Designing a nanobody against a bacterial CRM domain-containing protein

This site on a bacterial CRM domain-containing protein is rich in glutamate, lysine and arginine, with little hydrophobic surface. A binder must repay the cost of stripping water from these groups by pairing their charges, offering hydrogen bonds or covering their hydrocarbon stems.

Target: MTQLKGFQRKYLRELAHSLKPVVSIGQKGITDAVIRTIDEALDTHELIKLKLLAFKEKDQKKEIIERIEVENKCEVAGTIGHTAILFRQHQDPEKRKITLP

Starting nanobody: EVQLVESGGGVVQPGGSLRLSCAASGSIFSVYILAWYRQAPGKQRELVALILPGGRTSSADSVKGRFTISRVNAKDTVYLQMNSLRPEDTALYYCYMQRSRSGRYDDYWGQGTLVTVSS

Computed backbone of the complex, before any changes:
Amino acid sequence: MTQLKGFQRKYLRELAHSLKPVVSIGQKGITDAVIRTIDEALDTHELIKLKLLAFKEKDQKKEIIERIEVENKCEVAGTIGHTAILFRQHQDPEKRKITLP
Amino acid sequence: EVQLVESGGGVVQPGGSLRLSCAASGSIFSVYILAWYRQAPGKQRELVALILPGGRTSSADSVKGRFTISRVNAKDTVYLQMNSLRPEDTALYYCYMQRSRSGRYDDYWGQGTLVTVSS
């Protein structure tokens, strides 16, 4: 959706390597509470990890990620196993913590 | 200027069906993500269904198997077919379009069409 370049995605994945997931998305999928948690975490950190615990099929993971990208207006930098790495740059330049290469 | 006009809302009995339509003007419809959201009285607006430019769809668990989103790009129209309606589906339903360009999000909302499911 939003157009992070490949080297920017790689940079974000490397930066996220040591992060702990902020939320796990279980069998109930995307709830209002999950959306709010993701929104707050993106506002605070700009770069976060999610766990996609209950989704074995690749298409199910893709569907969940696509919904989050739409709902939270964020971008996926990548998926590694059962985690997804999300990025949303803060709109206020003074509050930005991450500079994209 | 992009404008979204919803239609098709109304009053229906439980178990009934409605088809919502949303027509867009003023932009290239085919490049947008399209969605329907709803807001029941006293609740937050929630995603009901979305459809990507390539045709891939997704819907909320609460409506899976009952609601189907579709798009006809030649008519600049997105639809929501609602079957097996329940009282908890009563809400104002909004058409929504989103496009991301260079880290910027363009989105547009319709004014909403009311669906009431009541005996």

All structures and binding outcomes here are computed, not measured. Numbering is sequential along each chain and follows no antibody scheme. Mutations are always in the binder, and each variant is compared with the parent, the best design so far.

We begin with p.Tyr105Thr in CDR3, where tyrosine lies against target Lys73 and hydrogen-bonds to the Cys74 backbone. The predicted binding outlook is strongly negative. No reliable pose emerges, perhaps because threonine is too short to replace the ring.

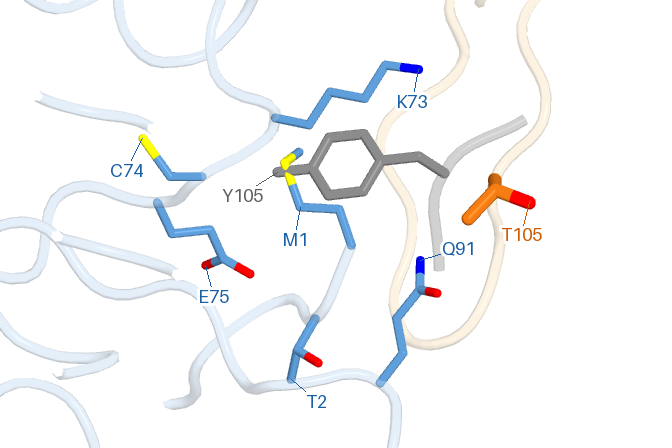
p.Tyr105Thr near target Lys73 and Cys74, with the old side chain gray, the new one orange and target residues blue. These views use one predicted model apiece and draw its polar contacts as dashes; the text goes by what most predictions agree on, which may be fewer bonds.

In p.Tyr96Asn + p.Asp107Glu, both in CDR3, the tyrosine grazes target Val70 and Lys73, and the aspartate forms a salt bridge with Lys73. My prediction is that the pair greatly weakens binding. The complex is poorly defined. Charge is conserved, so ring loss or altered reach may be responsible.

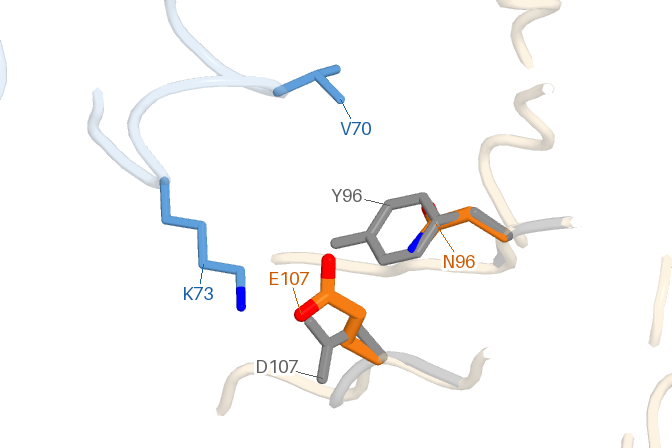
p.Tyr96Asn + p.Asp107Glu overlaid on the parent pose, near target Val70 and Lys73.

Next, p.Ser58Arg + p.Tyr105Ile replaces a CDR2 serine touching target Glu63 and the tyrosine on target Lys73. Against this target, the pair is computed to be highly unfavorable. Without a dependable pose, we cannot apportion blame.

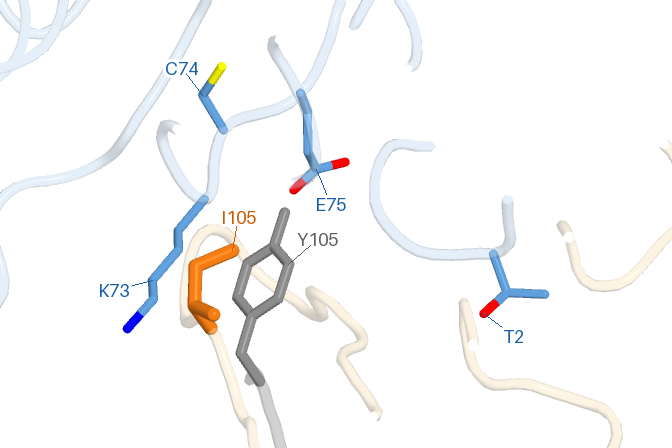
p.Tyr105Ile near target Lys73 and Cys74.

Mutation p.Leu50Phe changes a CDR2 leucine resting on Arg67 and Val70 of a target helix. The predicted outlook is positive, and this becomes the parent. Phenylalanine keeps both partners and adds target Glu66, plausibly covering more of the helix's nonpolar atoms. The pose shifts: binder Leu47 reaches target Val70, while binder Gln98 meets target Lys73 and moves its hydrogen bond from the backbone of Val70 to that of Glu69.

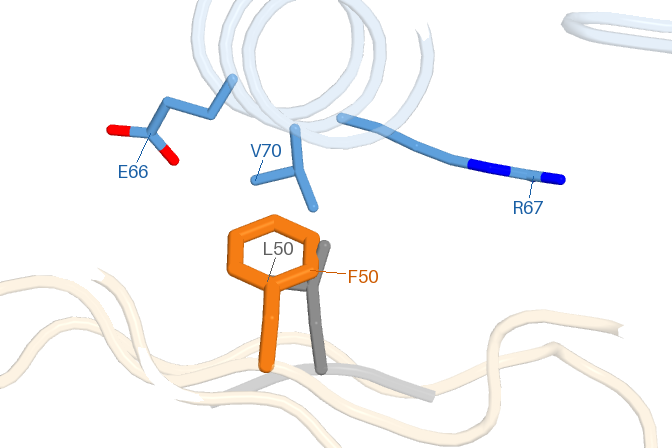
p.Leu50Phe beside target Glu66, Arg67 and Val70.

Consider p.Ser100Phe, at a CDR3 serine now touching target Glu75. I expect much weaker binding. The nanobody finds no convincing placement, suggesting that a rigid, greasy ring fits poorly beside this carboxylate.

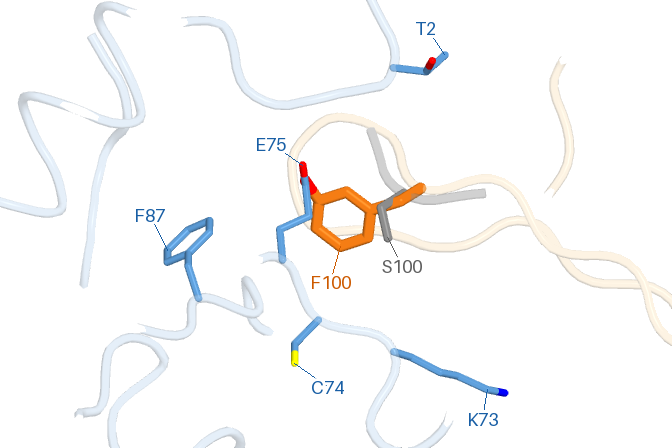
p.Ser100Phe near target Thr2, Glu75 and Phe87.

With p.Arg101Ile, we replace a CDR3 arginine that brushes target Thr2 and Glu75. The modelled effect is about neutral, and the parent stays. Isoleucine makes no lasting contact, though the backbone of binder Tyr105 gains a hydrogen bond to target Gln91.

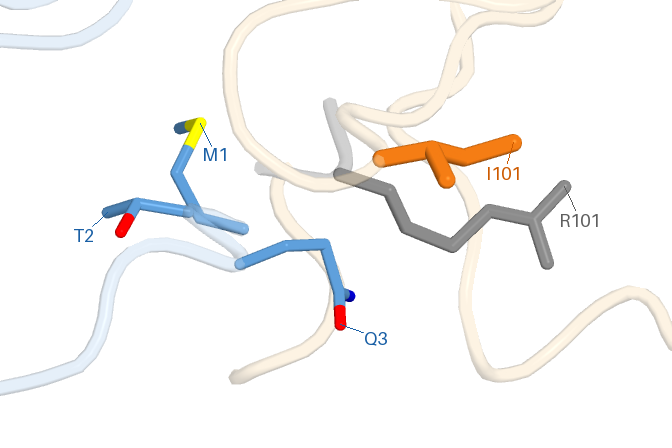
p.Arg101Ile near target Met1, Thr2 and Gln3.

In p.Arg56Asn + p.Tyr105Gln, the CDR2 arginine pairs with target Glu66 and lies against the like-charged Lys62, while the tyrosine contacts target Lys73 and Arg88. The computed outlook is strongly negative. No trustworthy pose remains, possibly because a salt bridge and ring packing disappear together.

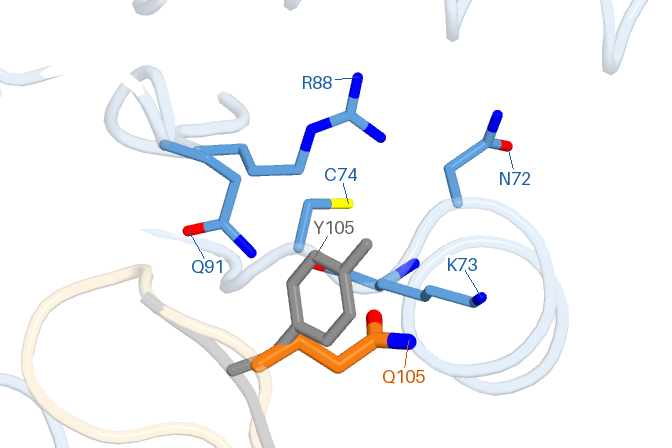
p.Tyr105Gln overlaid on the parent pose, near target Lys73 and Arg88.

Mutation p.Arg101Met revisits the arginine skimming target Thr2 and Glu75. My prediction is weaker binding. Like isoleucine, methionine holds no steady contact, so the contacts do not explain their different outcomes.

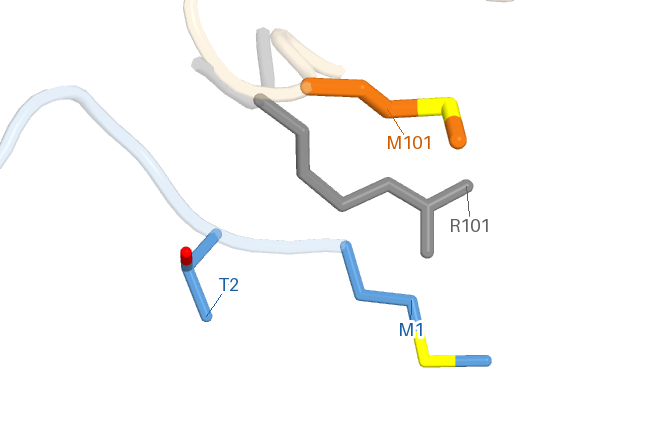
p.Arg101Met near target Met1 and Thr2.

Now p.Arg56Ile + p.Ser58Asp replaces the arginine paired with target Glu66 and the serine hydrogen-bonded to target Glu63. The pair is predicted to be very unfavorable. Its placement is uncertain, but removing a positive charge and adding a negative one near two glutamates probably creates repulsion.

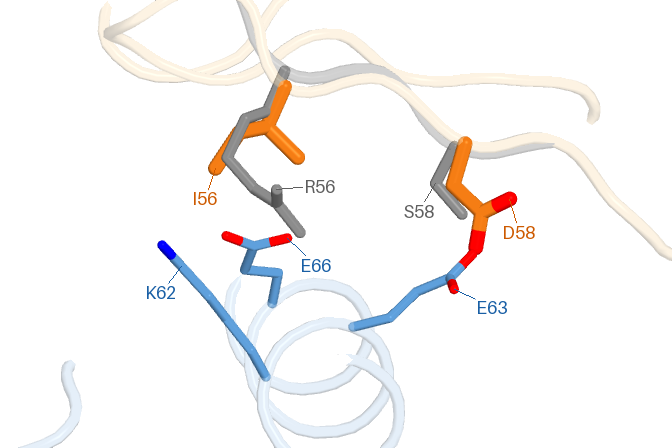
p.Arg56Ile + p.Ser58Asp overlaid on the parent pose, near target Lys62, Glu63 and Glu66.

Mutation p.Asp107Tyr exchanges the aspartate paired with target Lys73. The modelled outlook is strongly negative. No clear pose forms, consistent with a need for the salt bridge that neutral tyrosine cannot supply.

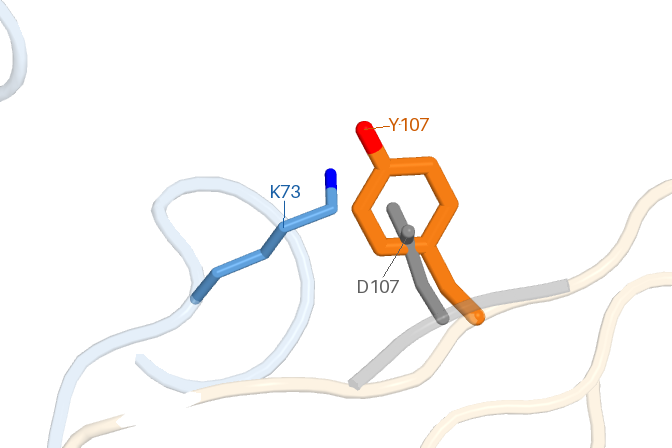
p.Asp107Tyr beside target Lys73.

Take p.Ser100Gln + p.Tyr105Leu, at the serine on target Glu75 and the tyrosine on target Lys73 and Arg88. I expect weaker binding. Glutamine retains Glu75 and adds hydrogen bonds with target Gln3 and Lys73, but leucine keeps only Lys73, and binder Ser58 and Gln98 lose hydrogen bonds. The losses seem to outweigh the gains.

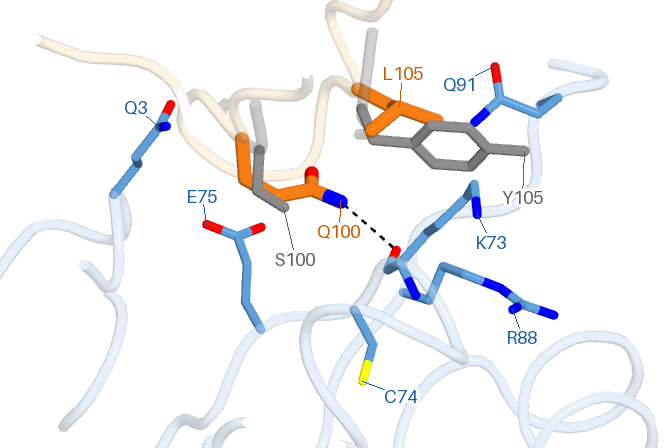
p.Ser100Gln + p.Tyr105Leu near target Gln3, Lys73, Glu75 and Arg88.

In p.Ser102Ile, the CDR3 serine lightly touches target Thr2, Leu4, Glu75, Phe87, Gln89 and Leu100. The computed effect is unfavorable. Isoleucine settles against Leu100, while binder Gly103 trades its hydrogen bond to target Glu75 for one to Gln89, and binder Gln98 leaves target Lys73. The added bulk may displace the loop.

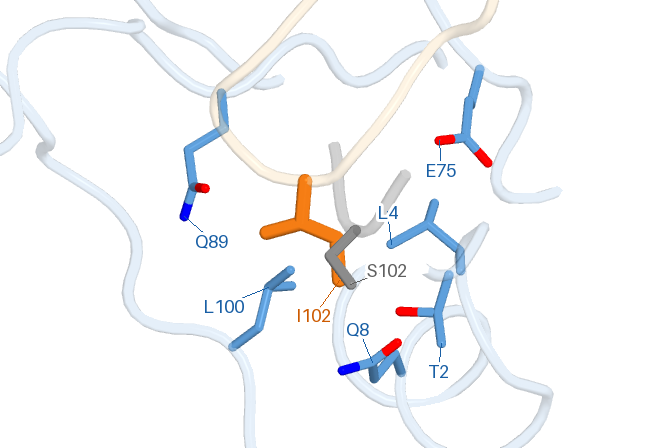
p.Ser102Ile near target Glu75, Gln89 and Leu100.

Variant p.Ser58Tyr + p.Ser102Asn changes the serine bonded to target Glu63 and that same lightly engaged CDR3 serine. The predicted outlook is positive, and both mutations enter the parent. Tyrosine lies against target Glu63 and Arg67 and hydrogen-bonds to the latter, although binder Lys64 loses its salt bridge to Glu63. Asparagine makes only glancing contacts. Tyrosine's broad ring and hydroxyl plausibly suit these long, charged side chains, but neither mutation is tested alone.

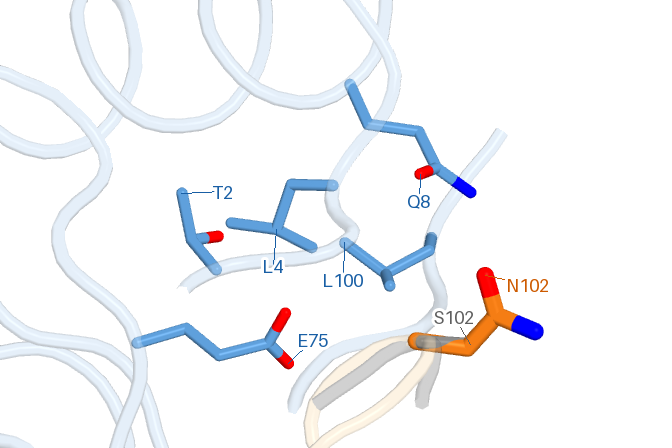
p.Ser102Asn near target Thr2, Leu4 and Gln8.

On its own, p.Tyr105Ile replaces a ring now contacting target Lys73, Arg88 and Gln91. My prediction is weaker binding. The nanobody adopts a different pose, with isoleucine on target Leu15 and Ile98, suggesting that tyrosine helps set its orientation.

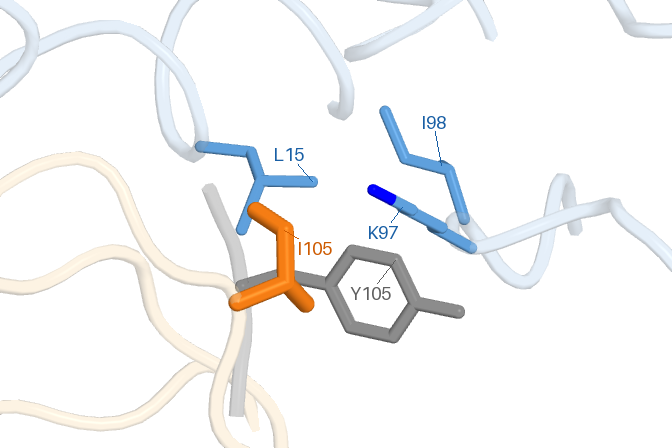
p.Tyr105Ile near target Leu15 and Ile98, with the parent overlaid on the new pose.

Variant p.Arg104Trp + p.Tyr105Phe changes that tyrosine and a CDR3 arginine that hydrogen-bonds to target Gln89 near Arg96. The modelled effect is highly unfavorable. Tryptophan scarcely reaches either residue, and phenylalanine contacts target Lys73 and Cys74 but not Arg88 or Gln91. Lost polar groups at either position may outweigh any relief of charge repulsion.

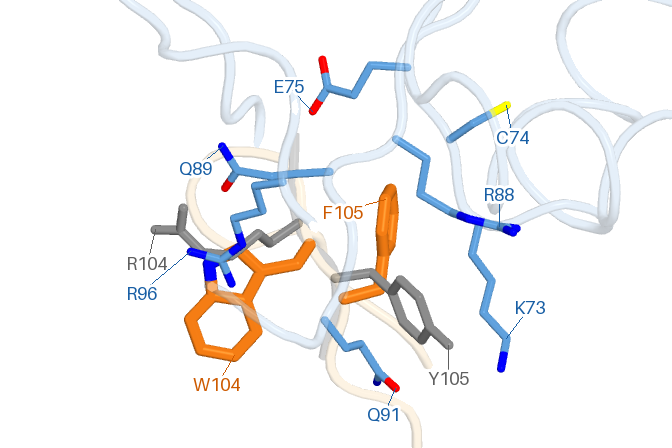
p.Arg104Trp + p.Tyr105Phe near target Lys73, Gln89 and Arg96.

Mutation p.Ile33Lys changes a CDR1 isoleucine resting on target Val70. The computed outlook is positive, and this becomes the parent. Lysine only grazes target Glu69 and Val70. Elsewhere, binder Ser100 meets target Gln3, binder Asn102 gains a backbone hydrogen bond with target Thr2, and binder Gln98 loses its bond to target Glu69. Attraction to that glutamate or a resettled CDR3 may help, but the contacts leave the cause open.

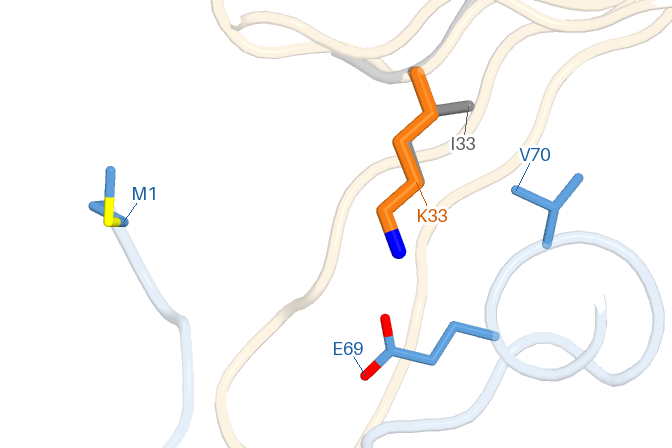
p.Ile33Lys near target Met1, Glu69 and Val70.

In p.Tyr105His, the tyrosine touches target Lys73, Arg88 and Gln91, and its backbone hydrogen-bonds to Gln91. I expect weaker binding. Histidine keeps that bond but packs only against Lys73, probably because its smaller ring spans less surface.

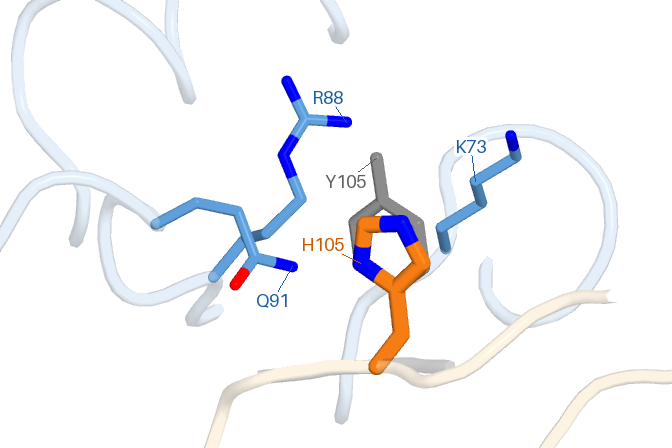
p.Tyr105His beside target Lys73, Arg88 and Gln91.

Mutation p.Gly103Ala adds a methyl to a CDR3 glycine whose backbone hydrogen-bonds to target Glu75 and Gln89. The predicted effect is very unfavorable. Alanine touches target Phe87 but loses both bonds, and binder Arg104 loses its packing against target Gln89 and Arg96. The loop may need glycine's small size or backbone freedom.

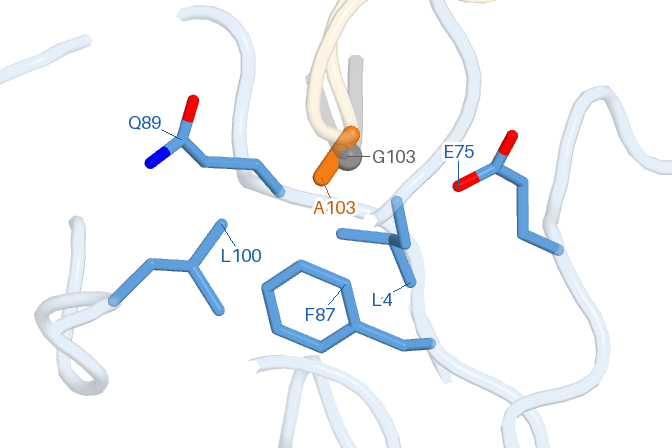
p.Gly103Ala near target Glu75, Phe87 and Gln89.

The best design carries p.Ile33Lys + p.Leu50Phe + p.Ser58Tyr + p.Ser102Asn. It is predicted to bind far better than the starting nanobody, with a confidently modelled interface.

Final sequence: EVQLVESGGGVVQPGGSLRLSCAASGSIFSVYKLAWYRQAPGKQRELVAFILPGGRTYSADSVKGRFTISRVNAKDTVYLQMNSLRPEDTALYYCYMQRSRNGRYDDYWGQGTLVTVSS

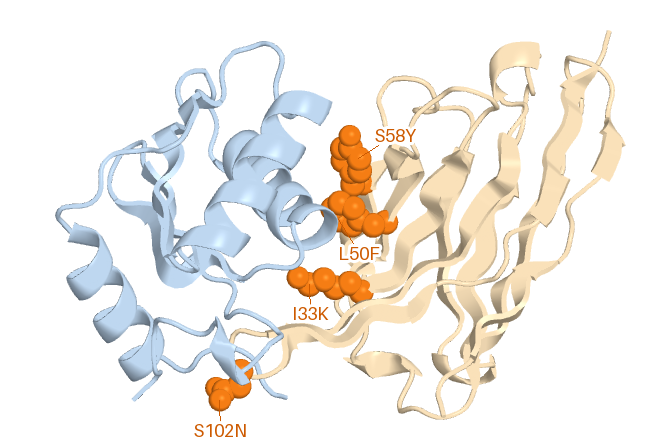
The final complex, with the target pale blue, the binder pale orange and side chains that differ from the start as orange spheres.

The predictions favor a binder that grips with both CDR2 and CDR3. In CDR2, aromatic Phe50 and Tyr58 cover the target helix from Glu63 to Val70. Binder Arg56 supplies a positive partner for target Glu66, though its contribution is never isolated. Nearby, at binder position 33 in CDR1, lysine is preferred to isoleucine.

In CDR3, the predictions favor Gly103 for close backbone hydrogen bonding, Tyr105 to span target Lys73, Arg88 and Gln91, and an aspartate at 107 to pair with that lysine. Polar binder residues Gln98, Ser100, Asn102 and Arg104 provide further hydrogen bonds. The predictions argue against smaller side chains at binder position 105, bulky hydrophobic ones at 100 or 102, loss of the charge at 107, and a more negative CDR2 opposite the target's glutamates.